# Recognition of the exodeoxyribonuclease 7 small subunit by a nanobody

The target was the small subunit of exodeoxyribonuclease 7 from Bacillota, part of an enzyme that degrades single-stranded DNA. Its binding site lay across helices and neighbouring loops, where abundant glutamates were interspersed with basic and nonpolar residues. All structures here were predictions, and every outcome was computed from the modelled interface rather than measured.

Target sequence: MKKGMTFEESIARLEEIVAALDEEALSLEEGLKLYEEGVKLADACGKTLENARLKLETLSPQAQQPADGQKE

Starting nanobody sequence: QVQLVESGGSLVQPGGSLRLSCAASGRTSALAVYGWFRQAPGKEREFVAAIRWSDGDTNYADSAKGRFTLSRDNTKNTVYLQMNSLKPDDTAVYYCAASLVTDIDSDWREYRYWGQGTQVTVSS

In silico complex, binder last:
Amino acid sequence: MKKGMTFEESIARLEEIVAALDEEALSLEEGLKLYEEGVKLADACGKTLENARLKLETLSPQAQQPADGQKE
Amino acid sequence: QVQLVESGGSLVQPGGSLRLSCAASGRTSALAVYGWFRQAPGKEREFVAAIRWSDGDTNYADSAKGRFTLSRDNTKNTVYLQMNSLKPDDTAVYYCAASLVTDIDSDWREYRYWGQGTQVTVSS
Repeated sequence: MKKGMTFEESIARLEEIVAALDEEALSLEEGLKLYEEGVKLADACGKTLENARLKLETLSPQAQQPADGQKE
Repeated sequence: QVQLVESGGSLVQPGGSLRLSCAASGRTSALAVYGWFRQAPGKEREFVAAIRWSDGDTNYADSAKGRFTLSRDNTKNTVYLQMNSLKPDDTAVYYCAASLVTDIDSDWREYRYWGQGTQVTVSS
């Protein structure tokens, strides 16, 4: 398969897509295709950020204590 | 605010070779696909080849396969069309085109930016 984009590359492409949707006189078809790509990139970026957040939570001493850890 | 400038068109003999260049300037970071099209007198504009900038994936028209090679120079925002084994039927104005979307498309109507064209003539 094709190589995947890094997180930074995905953000840069998202910025270009947003600028094109905002500034260009796009046809309906162009706009829909750019929008579809943007949604996929945003979803992938969101998953990357969520995985990073979960990693940070598991590394924090507070994140290792469940809500009722004071009783257990 | 994107400009495409083709170069390299000339007169060549049948069987000859020629390399076309397309230099992009302006907001080139927005361009996702570059394509080459051609138009001979009295004919419709015809797809030749296209390349996706991000991964180098290419598509060639049947008339170009095995004879033409599309490549890119990442450092110069330039695509090249190497044309070998040229035939009189290859005589046309060759246009560089570019699209904002990542789908490689053979339909010229899907390309937003166009160069002025460069003439290729194959004749003895």

Residues are numbered sequentially along each chain, without an antibody numbering scheme. The starting nanobody engaged the site mainly through its CDR1 and CDR3 loops and served as the first working design, against which mutants were compared.

## 1. L100S

L100S, in CDR3, reduced predicted binding. The binder's Leu100 had made a backbone hydrogen bond to target Arg13, whereas the mutant could not be placed reliably. Serine offers the same backbone groups, so the loss probably involved leucine's nonpolar bulk or its effect on loop shape.

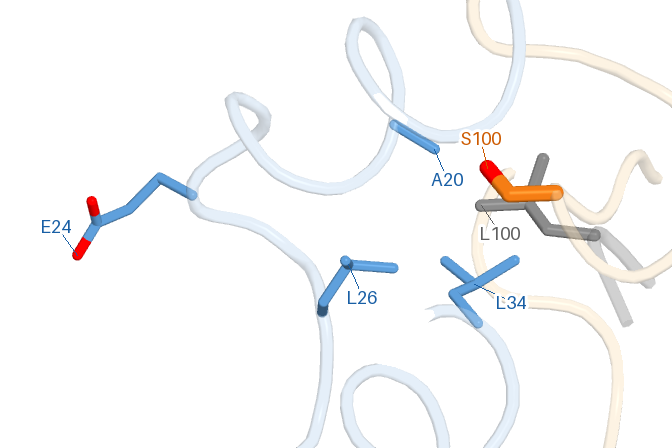
L100S near target Ala20, Glu24, Leu26 and Leu34, with the old side chain gray, the new one orange and target residues blue. These views use one predicted model apiece and draw its polar contacts as dashes; only those that persist from model to model count as bonds in the text.

## 2. A30L/S54P/R112P

A30L/S54P/R112P, spanning all three CDRs, was computed to be unfavorable. The binder's Ala30 had grazed target Arg13 and Glu16, and Ser54 had no stable partner. Its Arg112 had formed a salt bridge with target Glu30, hydrogen-bonded to the Ala25 backbone and rested against Leu26. Proline cannot reproduce those polar interactions, but the mutant's placement was uncertain and no single mutation could be blamed.

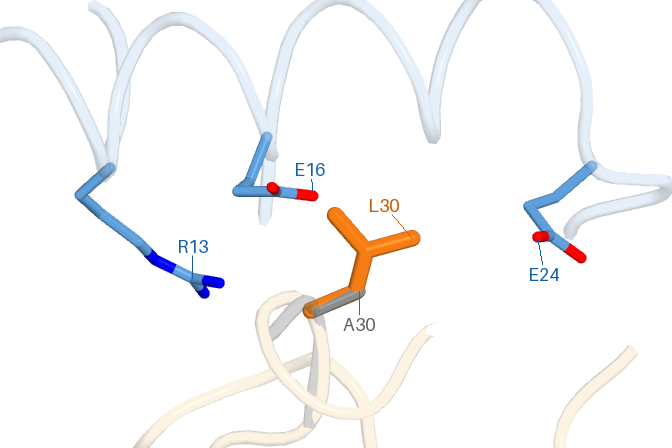
A30L near target Arg13, Glu16 and Glu24, with the mutant overlaid on the earlier design's pose.

## 3. R27K/S54Y/V101M

With R27K/S54Y/V101M, predicted affinity was much higher. In CDR1, Arg27 had formed salt bridges with target Glu16, Glu23 and Glu24 and a hydrogen bond to the Glu16 backbone; Lys27 paired with Asp22 instead. In CDR2, Tyr54 lay against target Met5, Glu9 and Arg13, where serine had made no lasting contact. In CDR3, Met101 kept valine's contact with target Leu34 and exchanged Lys33 for Glu30.

The nanobody also shifted. Its Ala30 settled against target Ala19 and Ala20, and its Leu100 against Ala20. Its Ser29 lost a hydrogen bond to target Glu16, and its Glu110 escaped the like charge of target Glu29. Broader packing plausibly outweighed the lost polar bonds, although individual contributions were not separated. This mutant became the working design.

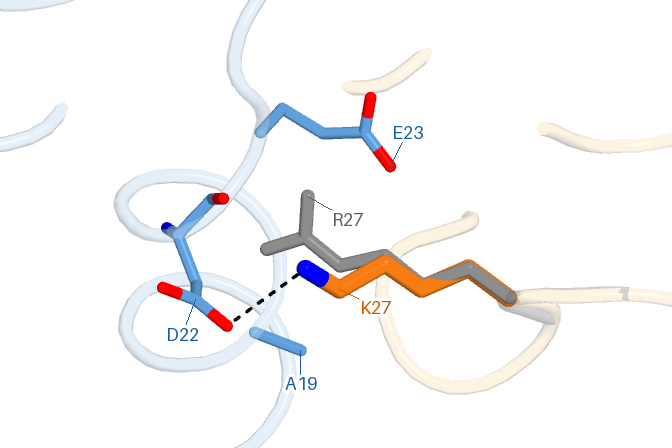
R27K near target Ala19, Asp22 and Glu23, with the old binder overlaid on the new pose.

## 4. Y113I

Predicted binding was essentially unchanged by Y113I. Tyr113, in CDR3, had only brushed target Glu23, and isoleucine found no regular partner. The ring apparently contributed little in this pose, and the working design kept its tyrosine.

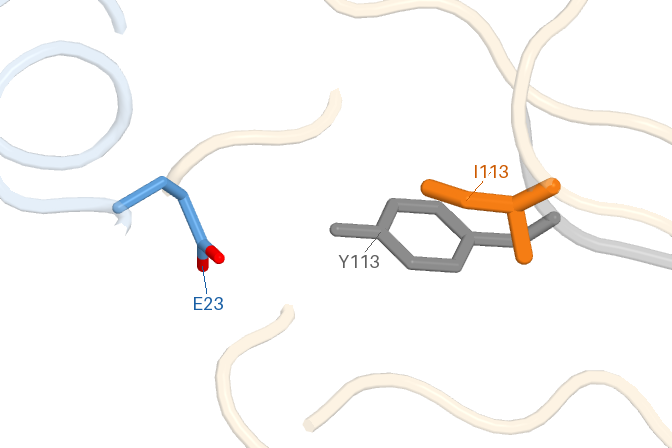
Y113I beside target Glu23.

## 5. L100K

L100K weakened the modelled interaction. Lysine preserved the backbone bond to target Arg13 and the contact with Ala20, and added packing and a salt bridge with Glu23. The contacts alone therefore did not explain the loss. Stripping water from a charged group may have cost more than the ion pair returned.

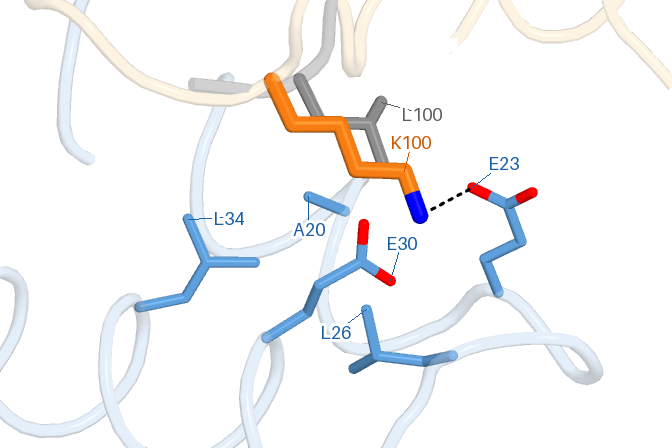
L100K among target Ala20, Glu23, Leu26, Glu30 and Leu34.

## 6. L100Q

L100Q brought a large predicted loss. Leucine had held the backbone bond to target Arg13 and rested on Ala20, but glutamine gave no dependable binding arrangement. Together with the serine and lysine results, this suggested a preference for a nonpolar side chain here.

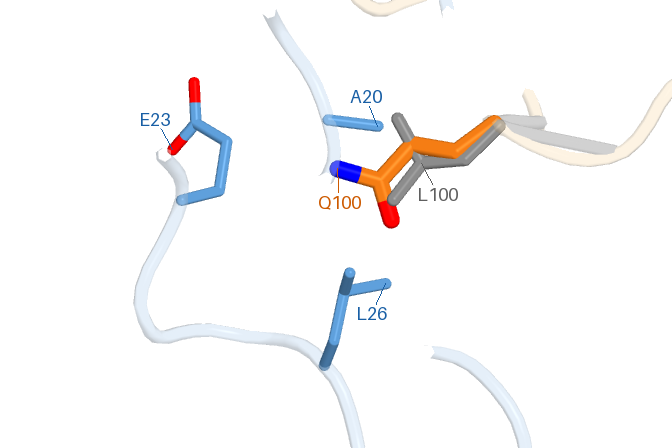
L100Q near target Ala20, Glu23 and Leu26.

## 7. A32S/W53S/Y54S

For A32S/W53S/Y54S, predicted affinity was far lower. In CDR1, Ser32 hydrogen-bonded to target Arg13 and Glu16, which alanine had merely skimmed. Binder residue 53, in CDR2, remained marginal to target Glu16. Ser54, however, only grazed the Met5, Glu9 and Arg13 surface that tyrosine had covered, along with Glu16. Removal of that ring was a likely cause, though it was not tested alone.

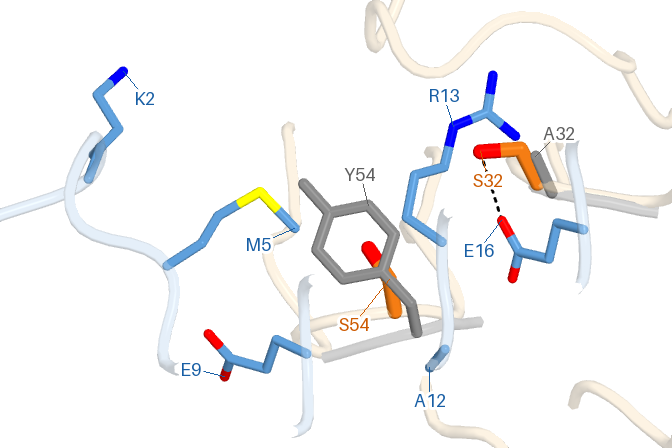
Y54S and A32S near target Lys2, Met5, Glu9, Ala12, Arg13 and Glu16.

## 8. A30S

A30S improved predicted binding and was carried into the working design. Serine sat against target Ala19 and Ala20 just as alanine had, so the contacts offered no clear explanation. It may have been small enough to keep this close fit while bringing a hydroxyl to a polar neighbourhood.

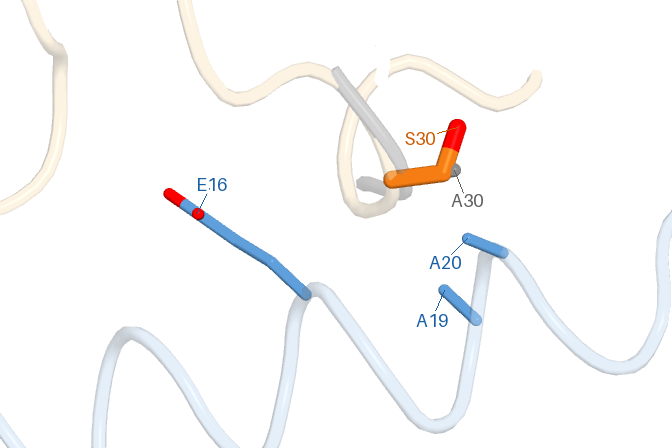
A30S beside target Glu16, Ala19 and Ala20.

## 9. Y54E

Y54E was computed to be strongly unfavorable. Tyrosine had spread across target Met5, Glu9 and Arg13, whereas the glutamate mutant had no well-defined position. The mutation removed a broad aromatic face and probably put negative charge near target Glu9, drawbacks that nearby Arg13 apparently could not offset.

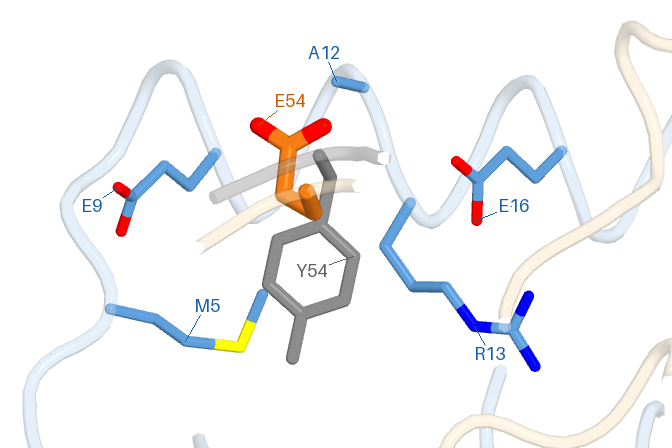
Y54E near target Met5, Glu9, Ala12, Arg13 and Glu16.

## 10. D55E

The modelled interaction became much weaker with D55E. Asp55, in CDR2, had lain against target Glu9 despite their like charges, and the mutant could not be docked with any certainty. An extra methylene may have pushed the carboxylates closer together or disturbed the loop. Conserving charge was not enough.

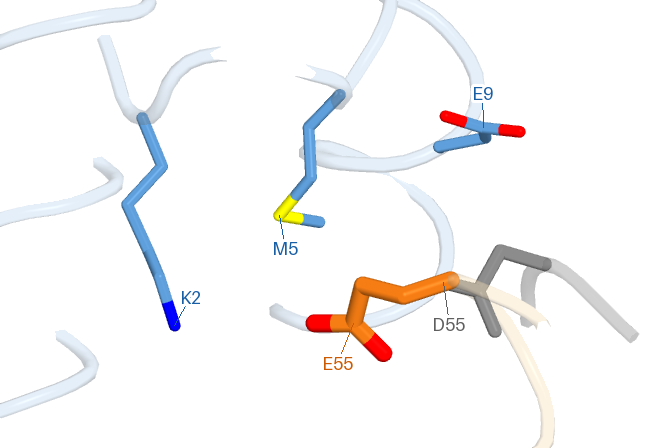
D55E near target Lys2, Met5 and Glu9.

## 11. S30A/A32S/Y54S

S30A/A32S/Y54S sharply reduced predicted binding. The binder's Ala30 retained contact with target Ala19 and Ala20, its Ser32 gained a hydrogen bond to Glu16, and its Met101 reached Lys33. Tyrosine's packing again gave way to glancing contacts, with Ser54 brushing target Met5, Glu9 and Glu16. As in mutant 7, added hydrogen bonding did not appear to compensate for the missing ring, although reversing A30S probably contributed too.

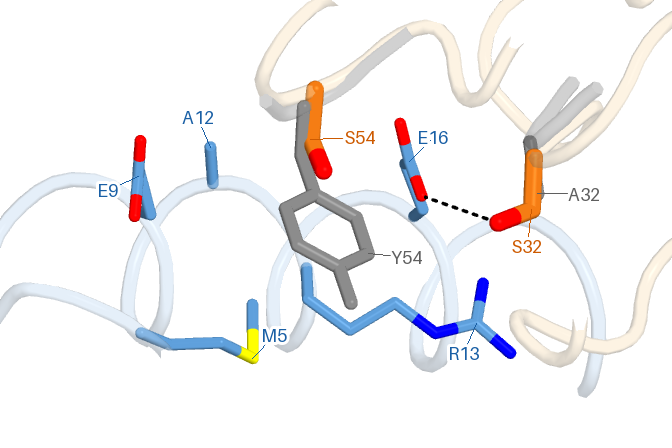
Y54S and A32S near target Met5, Glu9, Ala12, Arg13 and Glu16.

## 12. Y54D/L100F/Y113V

A large predicted loss followed Y54D/L100F/Y113V. The binder's Tyr54 had covered target Met5, Glu9 and Arg13, its Leu100 had engaged Arg13 and Ala20, and its Tyr113 had grazed Glu23. No trustworthy arrangement emerged for the mutant. By analogy with Y54E, aspartate could have accounted for the result, leaving the effect of phenylalanine at position 100 unresolved.

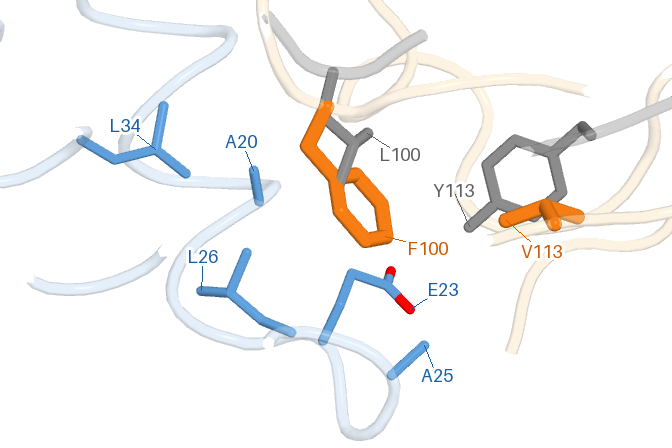
L100F and Y113V near target Ala20, Glu23, Ala25, Leu26 and Leu34.

## 13. S30V

Predicted affinity was much lower for S30V. Valine touched the same target residues as serine, Ala19 and Ala20, so no lost contact explained the outcome. Its branched side chain may have crowded the helix, and it lacked the hydroxyl that distinguished serine from alanine.

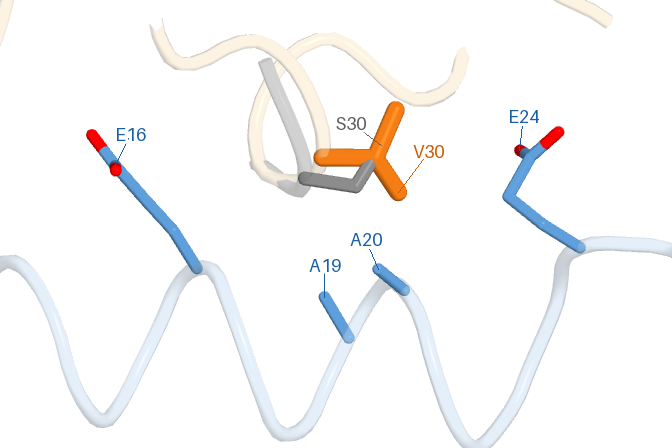
S30V beside target Glu16, Ala19, Ala20 and Glu24.

## 14. L31G/D55R/R112I

L31G/D55R/R112I was computed to be highly unfavorable. The binder's Leu31, in CDR1, had lightly touched target Glu16, its Asp55 had adjoined Glu9, and its Arg112 had formed a salt bridge with Glu30. The mutant's placement was unreliable. Arginine at position 55 might have complemented target Glu9, but its bulk, the loss of the salt bridge and glycine's flexibility were all possible liabilities.

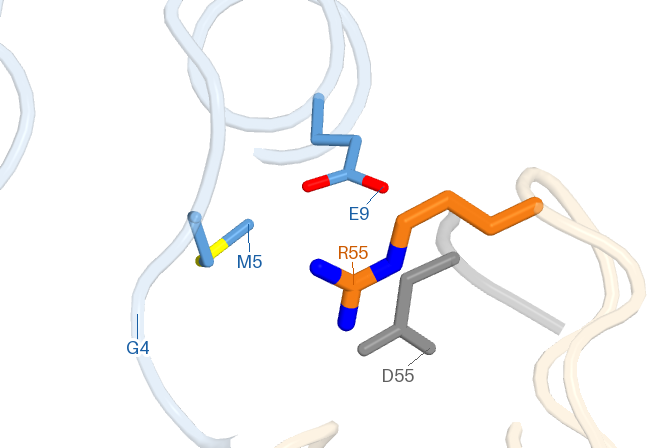
D55R near target Gly4, Met5 and Glu9.

## 15. W53N

W53N produced a predicted gain and entered the working design. Like tryptophan, asparagine only skimmed target Glu16, while the binder's Met101 gained contact with target Lys33. That contact had also appeared in mutant 11, so it did not guarantee improvement. Replacing a bulky, little-used ring may have let the loops settle better, but the local contacts gave no clear reason.

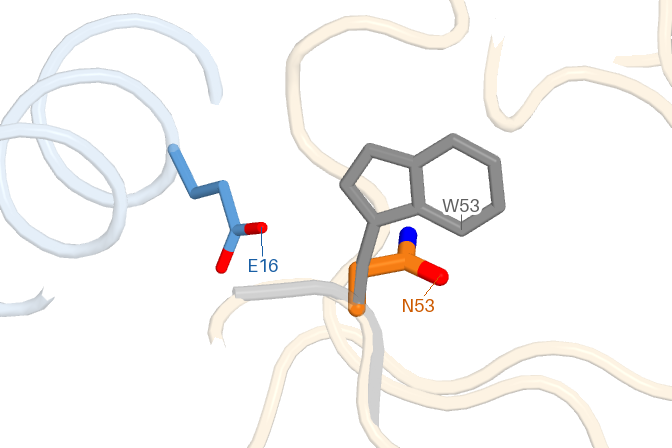
W53N beside target Glu16.

## 16. S106T

S106T was about neutral for predicted binding. Neither serine nor threonine at this CDR3 position made lasting contact with the target, so the added methyl presumably had nothing to act on. Ser106 was retained.

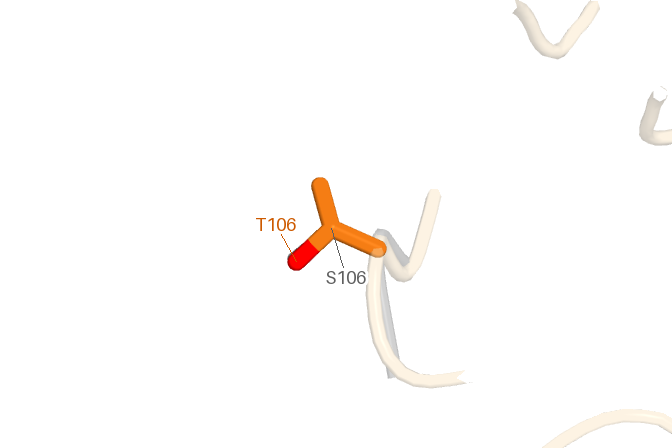
S106T, with no target residue close enough to be drawn.

## 17. W108P

The modelled interaction stayed about as strong with W108P. This CDR3 residue had no consistent target partner before or after mutation, which probably explained the tolerance of so drastic a change. The working design kept Trp108.

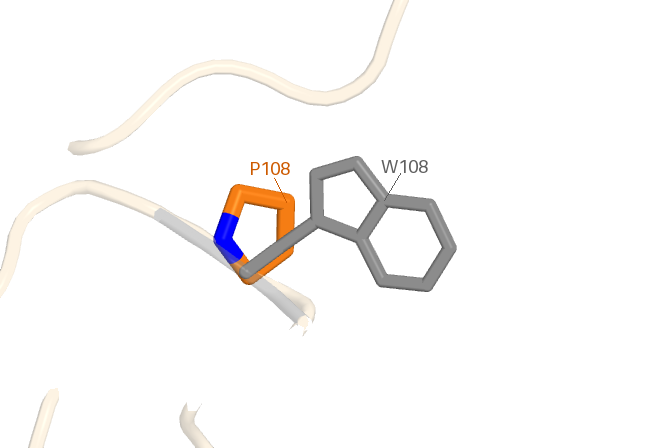
W108P, with no target residue near enough to be shown.

## The final design

The best design overall carried R27K/A30S/W53N/S54Y/V101M. Its predicted binding was greatly improved over the start, and its interface was modelled with confidence.

Final nanobody sequence: QVQLVESGGSLVQPGGSLRLSCAASGKTSSLAVYGWFRQAPGKEREFVAAIRNYDGDTNYADSAKGRFTLSRDNTKNTVYLQMNSLKPDDTAVYYCAASLMTDIDSDWREYRYWGQGTQVTVSS

In this model, target Glu24 was a hub. It accepted hydrogen bonds from the binder's Ser30 and Tyr113, formed a salt bridge with Arg112 and touched Leu100. The binder's Lys27 rested against target Glu23, and its Thr102 against Arg13.

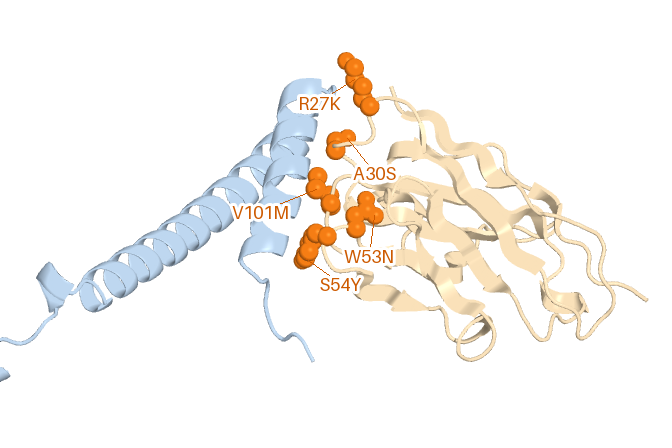
The final complex, with the target pale blue, the binder pale orange and side chains that differ from the start as orange spheres.

## What this target wants from a binder

The predictions favored tyrosine at binder position 54, covering target Met5, Glu9 and Arg13, flanked by asparagine at 53 and aspartate at 55. At binder position 30 they favored serine, small enough for target Ala19 and Ala20 and able to hydrogen-bond to Glu24. In CDR3 they preferred leucine at 100, with its backbone bonded to target Arg13. The best model also used binder Met101 against target Glu30, Lys33 and Leu34, binder Arg112 between target Glu24 and Glu30, and binder Lys27 at Glu23, although none of these was tested alone.

The predictions argued against polar replacements at binder position 100, valine at 30, glutamate at 55, and acidic or probably small residues at 54. Positions 106, 108 and 113 tolerated the single mutations tried. Despite the target's acidity, close-fitting side chains appeared to matter more for predicted binding than extra salt bridges or hydrogen bonds.